# Editing an Antibody Fv Against a DUF1176 Domain-Containing Protein

The target is a DUF1176 domain-containing protein from *Rhizobium fredii*, possibly one domain of it.

Target sequence: MEPIVARLSARQTLWGICNWAAAYNIGYSFFIVAEGQVTPVVFEDHGSSNGRFQNGVSVLTELVNPSISRDGLTLSATNAGRGAGDCGEKGEWVWDGERFQLLRYGRLDTCRGIVASEWPVIYRANRE

Starting antibody, heavy and light variable domains, each numbered sequentially from its first residue: VH: EVQLVESGGGLVQPGGSLRLSCAASGFEFSLGKMHWVRQAPGKGLEWVASIMLWNGMKSYADSVKGRFTISADTSKNTAYLQMNSLRAEDTAVYYCARQYDEAMDYWGQGTLVTVSS VL: DIQMTQSPSSLSASVGDRVTITCRASQSIDDYLAWYQQKPGKAPKLLIYSTSSLQSGVPSRFSGSRSGTDFTLTISSLQPEDFATYYCQQYLLLPFTFGQGTKVEIK

Here is the predicted structure of the unmutated complex.
């Protein structure tokens, strides 16, 4: 799978590298390259099925089926529950200059032909 | 009723280009996947490329990477296969197929691509 | 890549015979295996998905089973319309791969 590449700032480049590719879920790890240093990226998590516990906080070390915004600063991910992509988990993260902040997390556990844009959002960074 | 109709096949010289289309009807063109599968004359089936309709992610067989591009236009319910730098071994009937949740449950009739001097 | 080895490459049988076609995966594919039927000049048609689940509209004389990485398509009583080539396909991992096919000829 092709890497994801985006400039986060004048000095920082984001690289997403495919770790594994299954039939309908493809996993990527992300790294920031700056001034000869390569730093792994972890993502804020809100109870995702693939979350990992680190230092008292749940984080994601991989994103499933990721995509990146045109400005290169927002990552989206969808962890599909089945091949149709009509159930599962979704998340959006934005670069704040230091780390990727979780904007939204949604999930739908019952597969009924519903597109991800319509899945319930159960966490929002700015409450409305 | 689900229907898939391929078009765009023909005779082309080595090194040439061709664009295949797969017009879909009868299902929501925003879920599942579309595939291109080819079959050389007298031979078996070979998977070529896939696109996940719900997120646009694309995958290719090694034999076509860098030469073929799969795409989809959801507003037209159409998938495409742009084939560049064609070789004699690309000669085949090209099928498009839908994969909703499980296996490839609907196939088009196929379009023949012949790459010959 | 997962190789799918299909056997036999061809067979001849009479109407009413029980026909068995085998497909071996080079590694575990769980139950992510499909069987397709292809008649001359036609596109493949899905018969079985998920190892043993019958696609809608497929006659009940077709069945699928598994033992480890060995998968079997069975036609319990061969009919004249079953003259075709049959392919297995794994859909667990990319690249998706097909067996080389089994041609069934009716005597």

Structures and outcomes alike were computed, not measured: each edit was judged by comparing how a structure prediction model scored the interface with and without it.

## Heavy-chain Gly32 to Gln

With heavy-chain Gly32 to Gln, binding was predicted to weaken greatly, so the starting antibody remained the best design so far. Gly32 sits in the first heavy-chain CDR loop, where its backbone hydrogen-bonded with the backbone of target Ala84. The Gln32 variant gave no dependable modelled complex, so its contacts could not be read. Glycine has no side chain, and the added bulk of glutamine was probably hard to fit here.

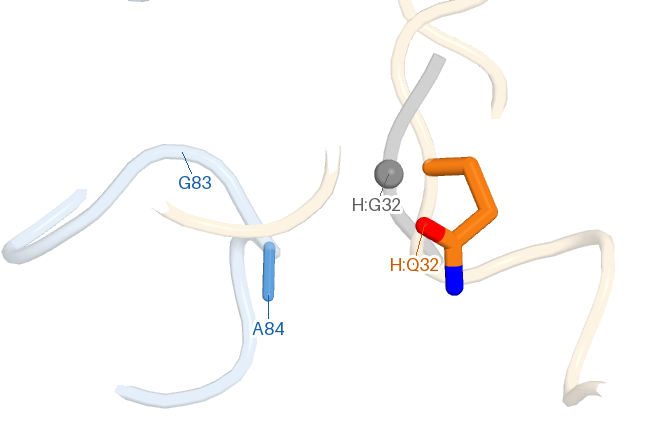
Heavy-chain Gly32 to Gln, with the old side chain in gray, the new one in orange and target residues Gly83 and Ala84 in blue. Here and below, any dashes link polar atoms that lie close in one sampled model; only those that persist from model to model count as bonds in the text.

## Heavy-chain Met57 to Leu

Owing to heavy-chain Met57 to Leu, the complex was predicted to stay about as strong as before, and the edit was not carried forward. Met57, in the second heavy-chain CDR loop, packed against target Ile26 and Asn65. Leu57 kept the packing on Asn65 but lost that on Ile26. Both side chains are nonpolar and similar in size, which may be why the swap cost so little.

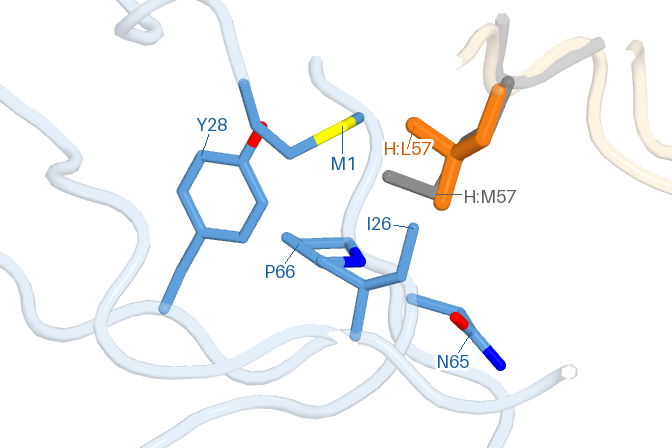
Heavy-chain Met57 to Leu, near target residues Ile26, Tyr28, Asn65 and Pro66.

## Heavy-chain Asn55 to Leu and Asp101 to Ile

If the binder underwent heavy-chain Asn55 to Leu and Asp101 to Ile together, its complex with the target was expected to form far less readily. The best design so far was unchanged. Asn55, in the second CDR loop, had only grazed target Asn65. Asp101, in the third, did much more: it formed a salt bridge with target Arg82, packed against it, and hydrogen-bonded through its side chain to the backbone of target Gly83. The variant produced no trustworthy complex to inspect. Isoleucine carries no charge and cannot replace the salt bridge, a likely part of the loss, though neither edit was tested alone here.

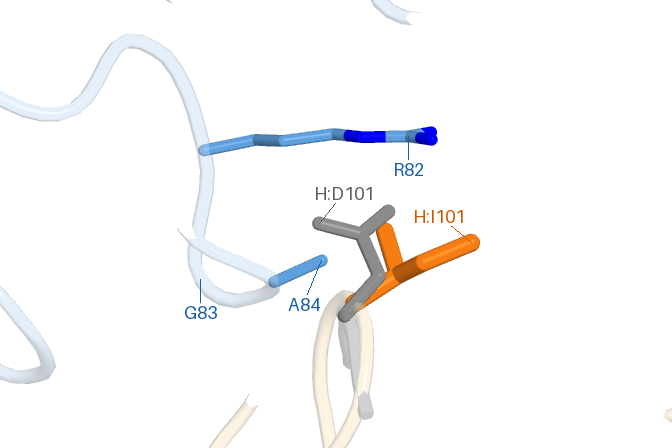
Heavy-chain Asp101 to Ile, near target residues Arg82, Gly83 and Ala84.

## Heavy-chain Gln99 to Phe

With heavy-chain Gln99 to Phe, binding was predicted to improve, and this variant became the best design so far. Gln99, in the third heavy-chain CDR loop, had made no steady contact with the target. Phe99 packed against target Ala23, Tyr24 and Gly83. Nearby, the heavy-chain Trp54 side chain gained a hydrogen bond to the backbone of Gly83, while Tyr100 gained packing on Arg82 and a backbone hydrogen bond with Gly83. Asp101 lost its side-chain hydrogen bond to Gly83. A large, nonpolar aromatic ring probably suits this surface better than a polar side chain that was touching little.

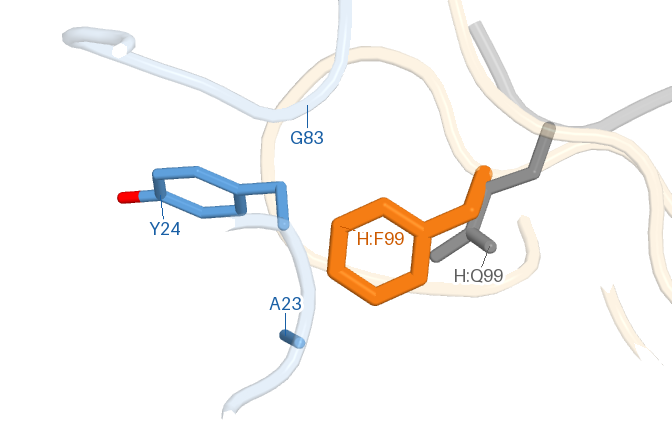
Heavy-chain Gln99 to Phe, near target residues Ala23, Tyr24 and Gly83.

## Heavy-chain Tyr100 to Trp and light-chain Leu94 to Lys

Owing to heavy-chain Tyr100 to Trp and light-chain Leu94 to Lys, the complex was predicted to weaken, and the Phe99 design stayed the best so far. Trp100 kept the backbone hydrogen bonds with target Gly83 and Ala84 and the packing on Ala84, but lost the packing on Arg82. In the third light-chain CDR loop, Leu94 had packed on target Ala21 and hydrogen-bonded with it, backbone to backbone. Lys94 lost both and only brushed its surroundings. A charged side chain may be a poor match for small, nonpolar alanine, but this pairing could not say which edit mattered.

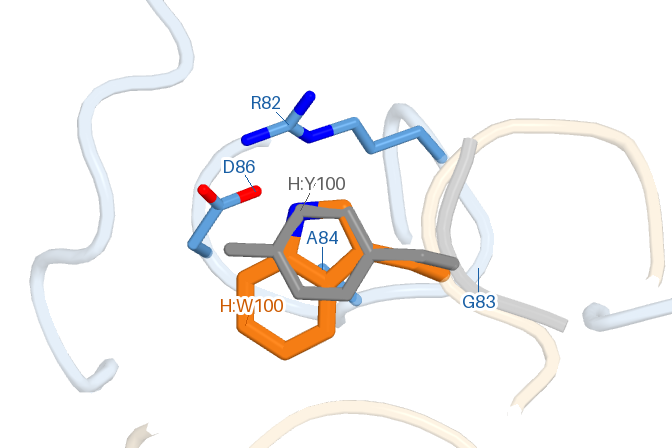
Heavy-chain Tyr100 to Trp, near target residues Arg82, Gly83, Ala84 and Asp86.

## Heavy-chain Leu31 to Phe and Phe99 to Met

If the binder underwent heavy-chain Leu31 to Phe and Phe99 to Met, its complex with the target was predicted to form less readily. The best design so far kept Leu31 and Phe99. In the first CDR loop, Phe31 held the old packing on target Ala84, Asp86 and Gly113 and added Ile114 and Val115. Met99, however, lost the steady contacts Phe99 had made with Ala23, Tyr24 and Gly83. Methionine has no aromatic ring, and that loss may have outweighed the gains at position 31, though the edits were not separated.

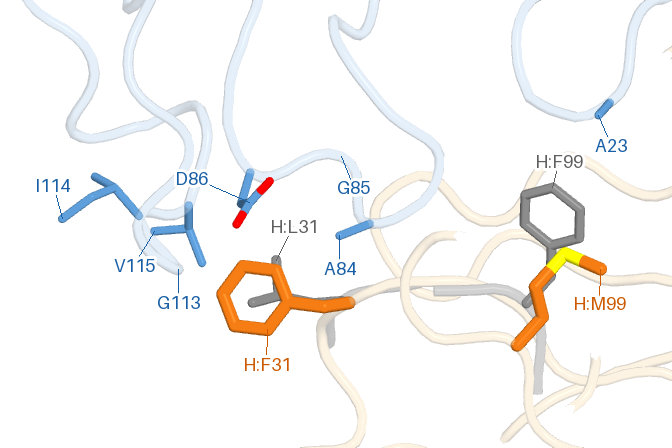
Heavy-chain Leu31 to Phe and Phe99 to Met, near target residues Ala23, Ala84, Asp86, Gly113 and Val115.

## Light-chain Leu94 to Val and Phe96 to Asn

With light-chain Leu94 to Val and Phe96 to Asn, binding was predicted to weaken greatly, and neither edit was kept. Val94 lost both the packing on target Ala21 and the backbone hydrogen bond with it. Asn96, in the same third CDR loop, lost the packing that Phe96 had made on target Ala23. Across the interface, heavy-chain Tyr100 also lost its packing on Arg82 and its backbone hydrogen bond with Gly83. Valine is smaller than leucine and asparagine is polar, so both edits probably reduced nonpolar contact; their shares are unknown.

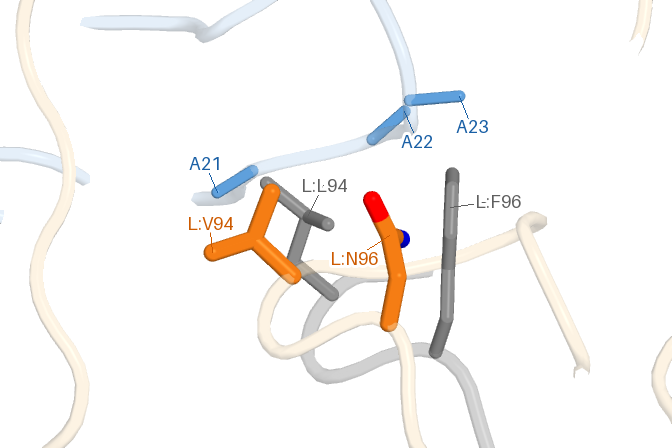
Light-chain Leu94 to Val and Phe96 to Asn, near target residues Ala21, Ala22 and Ala23.

## Light-chain Leu94 to Lys

Owing to light-chain Leu94 to Lys alone, the complex was predicted to weaken greatly, so Leu94 stayed in the best design so far. Leu94 had packed on target Ala21 and shared a backbone hydrogen bond with it. The lysine variant gave no reliable modelled complex, leaving no contacts to compare. With no other edit present, the predicted loss belongs to this one. Lysine's positive charge probably sits badly where leucine had met a nonpolar alanine.

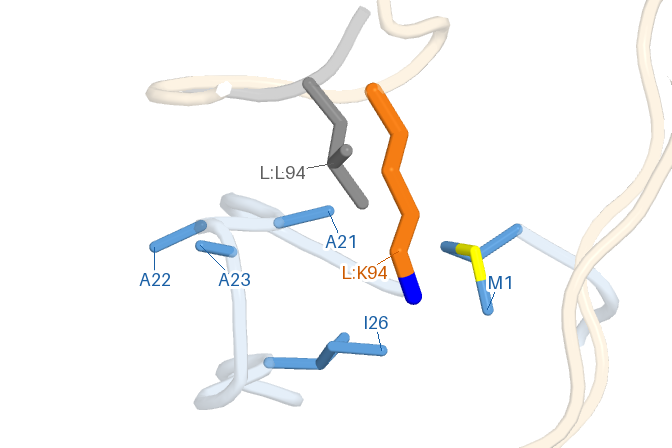
Light-chain Leu94 to Lys, near target residues Met1, Ala21, Ala22, Ala23 and Ile26.

## Heavy-chain Tyr100 to Trp

If the binder underwent heavy-chain Tyr100 to Trp alone, its complex with the target was predicted to form about as readily, and Tyr100 was retained. Trp100 again kept the backbone hydrogen bonds with target Gly83 and Ala84 and the packing on Ala84, while losing the packing on Arg82. Elsewhere, heavy-chain Met57 gained packing on Pro66, and Asp101 gained a backbone hydrogen bond with Gly83. Tyrosine and tryptophan are both large and aromatic, a likely reason the exchange was tolerated.

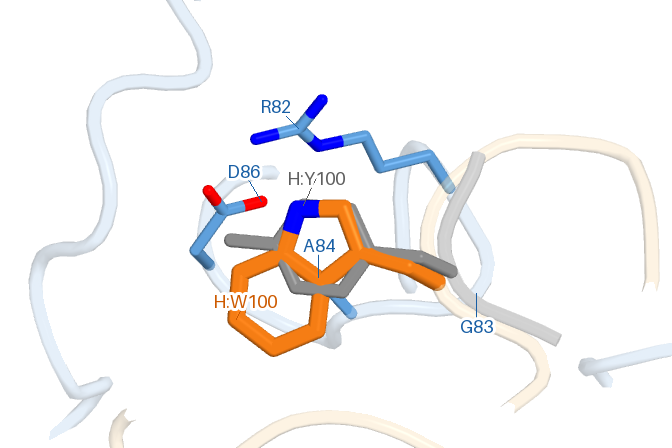
Heavy-chain Tyr100 to Trp, near target residues Arg82, Gly83, Ala84 and Asp86.

## Heavy-chain Leu31 to Ile and light-chain Tyr91 to Asp

With heavy-chain Leu31 to Ile and light-chain Tyr91 to Asp, binding was predicted to weaken greatly, and the best design so far did not change. Ile31 still packed on target Ala84 but lost Asp86 and Gly113. In the third light-chain CDR loop, position 91 made only slight contact with target Ala23 both before and after. Isoleucine is as nonpolar as leucine but differently shaped, which may explain the narrower packing. That alone hardly accounts for so large a drop, and the two edits were not separated.

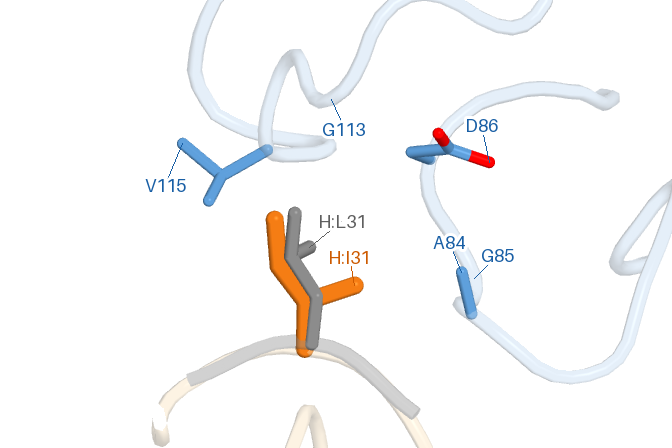
Heavy-chain Leu31 to Ile, near target residues Ala84, Gly85, Asp86, Gly113 and Val115.

## Heavy-chain Met52 to Val and light-chain Leu92 to Val

Owing to heavy-chain Met52 to Val and light-chain Leu92 to Val, the complex was predicted to weaken greatly, and both original residues stayed. Met52, in the second heavy-chain CDR loop, had packed on target Tyr24, Ile26 and Asn65; Val52 only grazed Ala23. Val92 lost the slight contacts Leu92 had made with Ala22 and Ala23. The whole binder also shifted on the target, and heavy-chain Trp54 exchanged its packing on Thr78 for packing on Tyr24. Valine is shorter than methionine and probably cannot fill the same space, but the credit for the loss remains shared.

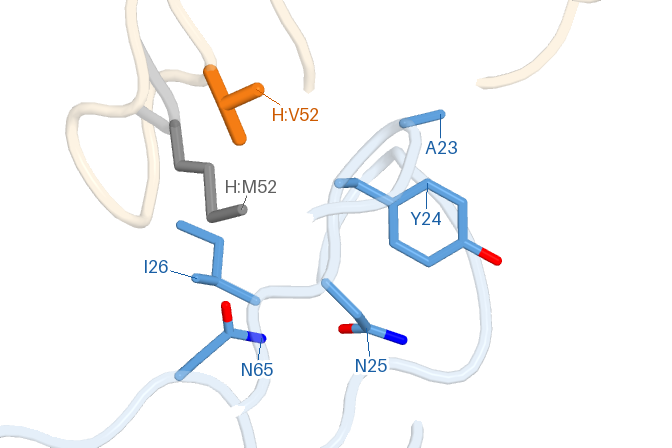
Heavy-chain Met52 to Val, near target residues Ala23, Tyr24, Ile26 and Asn65.

## Heavy-chain Lys33 to Leu and light-chain Phe96 to Leu

If the binder underwent heavy-chain Lys33 to Leu and light-chain Phe96 to Leu, its complex with the target was predicted to form more readily. This variant, which also carried Phe99, became the best design so far. In the first heavy-chain CDR loop, Lys33 had hydrogen-bonded through its side chain to the backbone of target Ala23 and packed on Tyr24. Leu33 gave up both and packed on Gly83. Leu96 touched Ala23 only lightly, where Phe96 had packed. The contacts alone do not explain the gain; removing a charge from a largely nonpolar patch may have helped, but the edits were not tested apart.

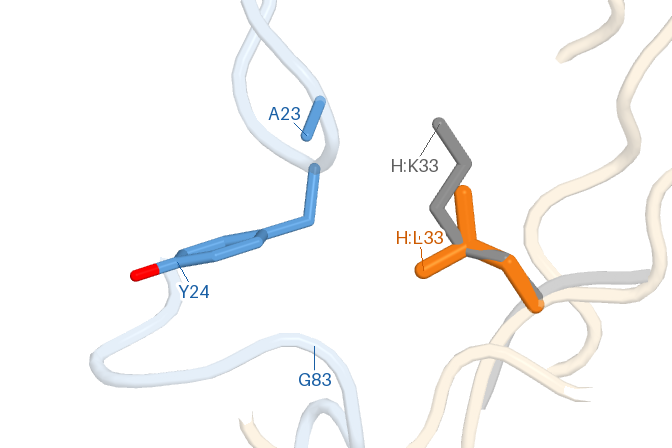
Heavy-chain Lys33 to Leu, near target residues Ala23, Tyr24 and Gly83.

## Heavy-chain Leu33 to Lys and Phe99 to Met

With heavy-chain Leu33 to Lys and Phe99 to Met, binding was predicted to weaken greatly, so Leu33 and Phe99 remained. Lys33 lost the packing on target Gly83 and made only slight contacts. Met99 lost the packing Phe99 had made on Tyr24 and Gly83. Asp101 regained its side-chain hydrogen bond to the backbone of Gly83, but this did not make up the difference. The loss of nonpolar packing at both positions is a plausible cause, with neither edit isolated.

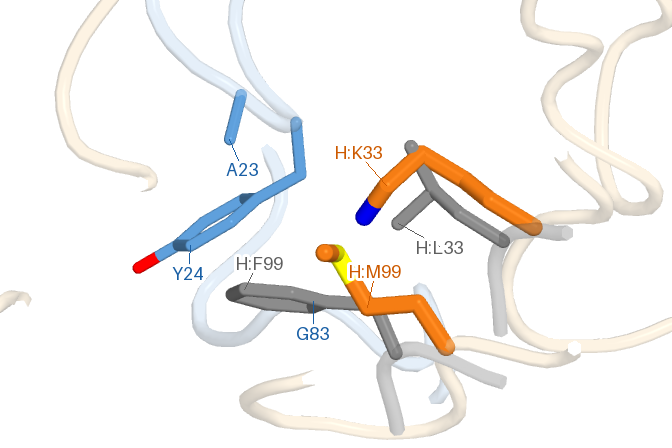
Heavy-chain Leu33 to Lys and Phe99 to Met, near target residues Ala23, Tyr24 and Gly83.

## Heavy-chain Ser59 to Arg

Owing to heavy-chain Ser59 to Arg, the complex was predicted to weaken, and Ser59 was kept. Ser59, in the second CDR loop, had only skimmed target Met1 and Ile26, whereas Arg59 packed on both. The added contact therefore does not explain the result. One possibility is that a positive charge is poorly placed beside these nonpolar residues.

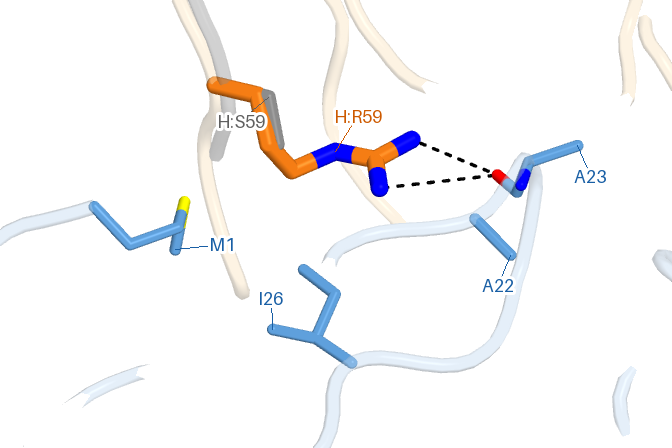
Heavy-chain Ser59 to Arg, near target residues Met1, Ala22, Ala23 and Ile26.

## The final design

The overall best design carried heavy-chain Lys33 to Leu and Gln99 to Phe, with light-chain Phe96 to Leu. It was predicted to bind far better than the starting antibody.

Final sequence: VH: EVQLVESGGGLVQPGGSLRLSCAASGFEFSLGLMHWVRQAPGKGLEWVASIMLWNGMKSYADSVKGRFTISADTSKNTAYLQMNSLRAEDTAVYYCARFYDEAMDYWGQGTLVTVSS VL: DIQMTQSPSSLSASVGDRVTITCRASQSIDDYLAWYQQKPGKAPKLLIYSTSSLQSGVPSRFSGSRSGTDFTLTISSLQPEDFATYYCQQYLLLPLTFGQGTKVEIK

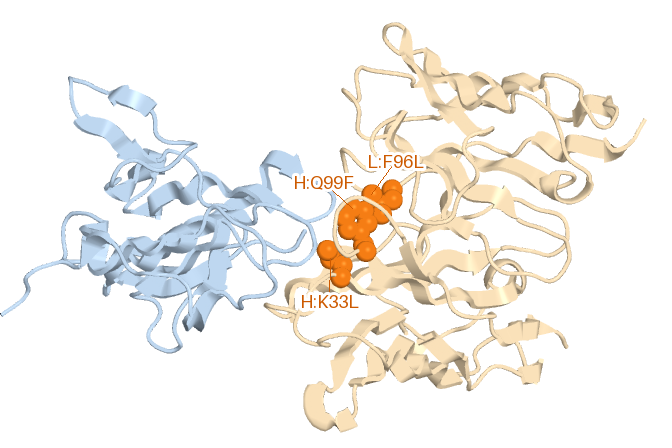
The whole final complex, with the target in pale blue, the binder in pale orange and the side chains that differ from the start as orange spheres.

## What this target wants from a binder

The predictions favor a mostly nonpolar binding surface with one well-placed negative charge. The clearest lesson is at heavy-chain 99, where phenylalanine alone improved on glutamine; methionine did poorly there, though always beside another edit. Heavy-chain 100 accepts either tyrosine or tryptophan, and heavy-chain 57 either methionine or leucine.

Heavy-chain 32 should stay glycine rather than take on glutamine's bulk. Light-chain 94 favors leucine: lysine alone was strongly disfavored, and valine fared badly in a pair. Heavy-chain 59 favors small serine over arginine, even though arginine made more contact.

Other lessons are less certain because edits came together. Leucine at heavy-chain 33 looks better than lysine, and leucine at heavy-chain 31 and methionine at heavy-chain 52 look worth keeping. Aspartate at heavy-chain 101 pairs with target Arg82 and is best left alone. Light-chain 96 seems to tolerate leucine, while asparagine is doubtful.

What to avoid, then, is a new positive charge near target Ala21, Met1 and Ile26, bulk at heavy-chain 32, and the assumption that more contact means a better predicted binder.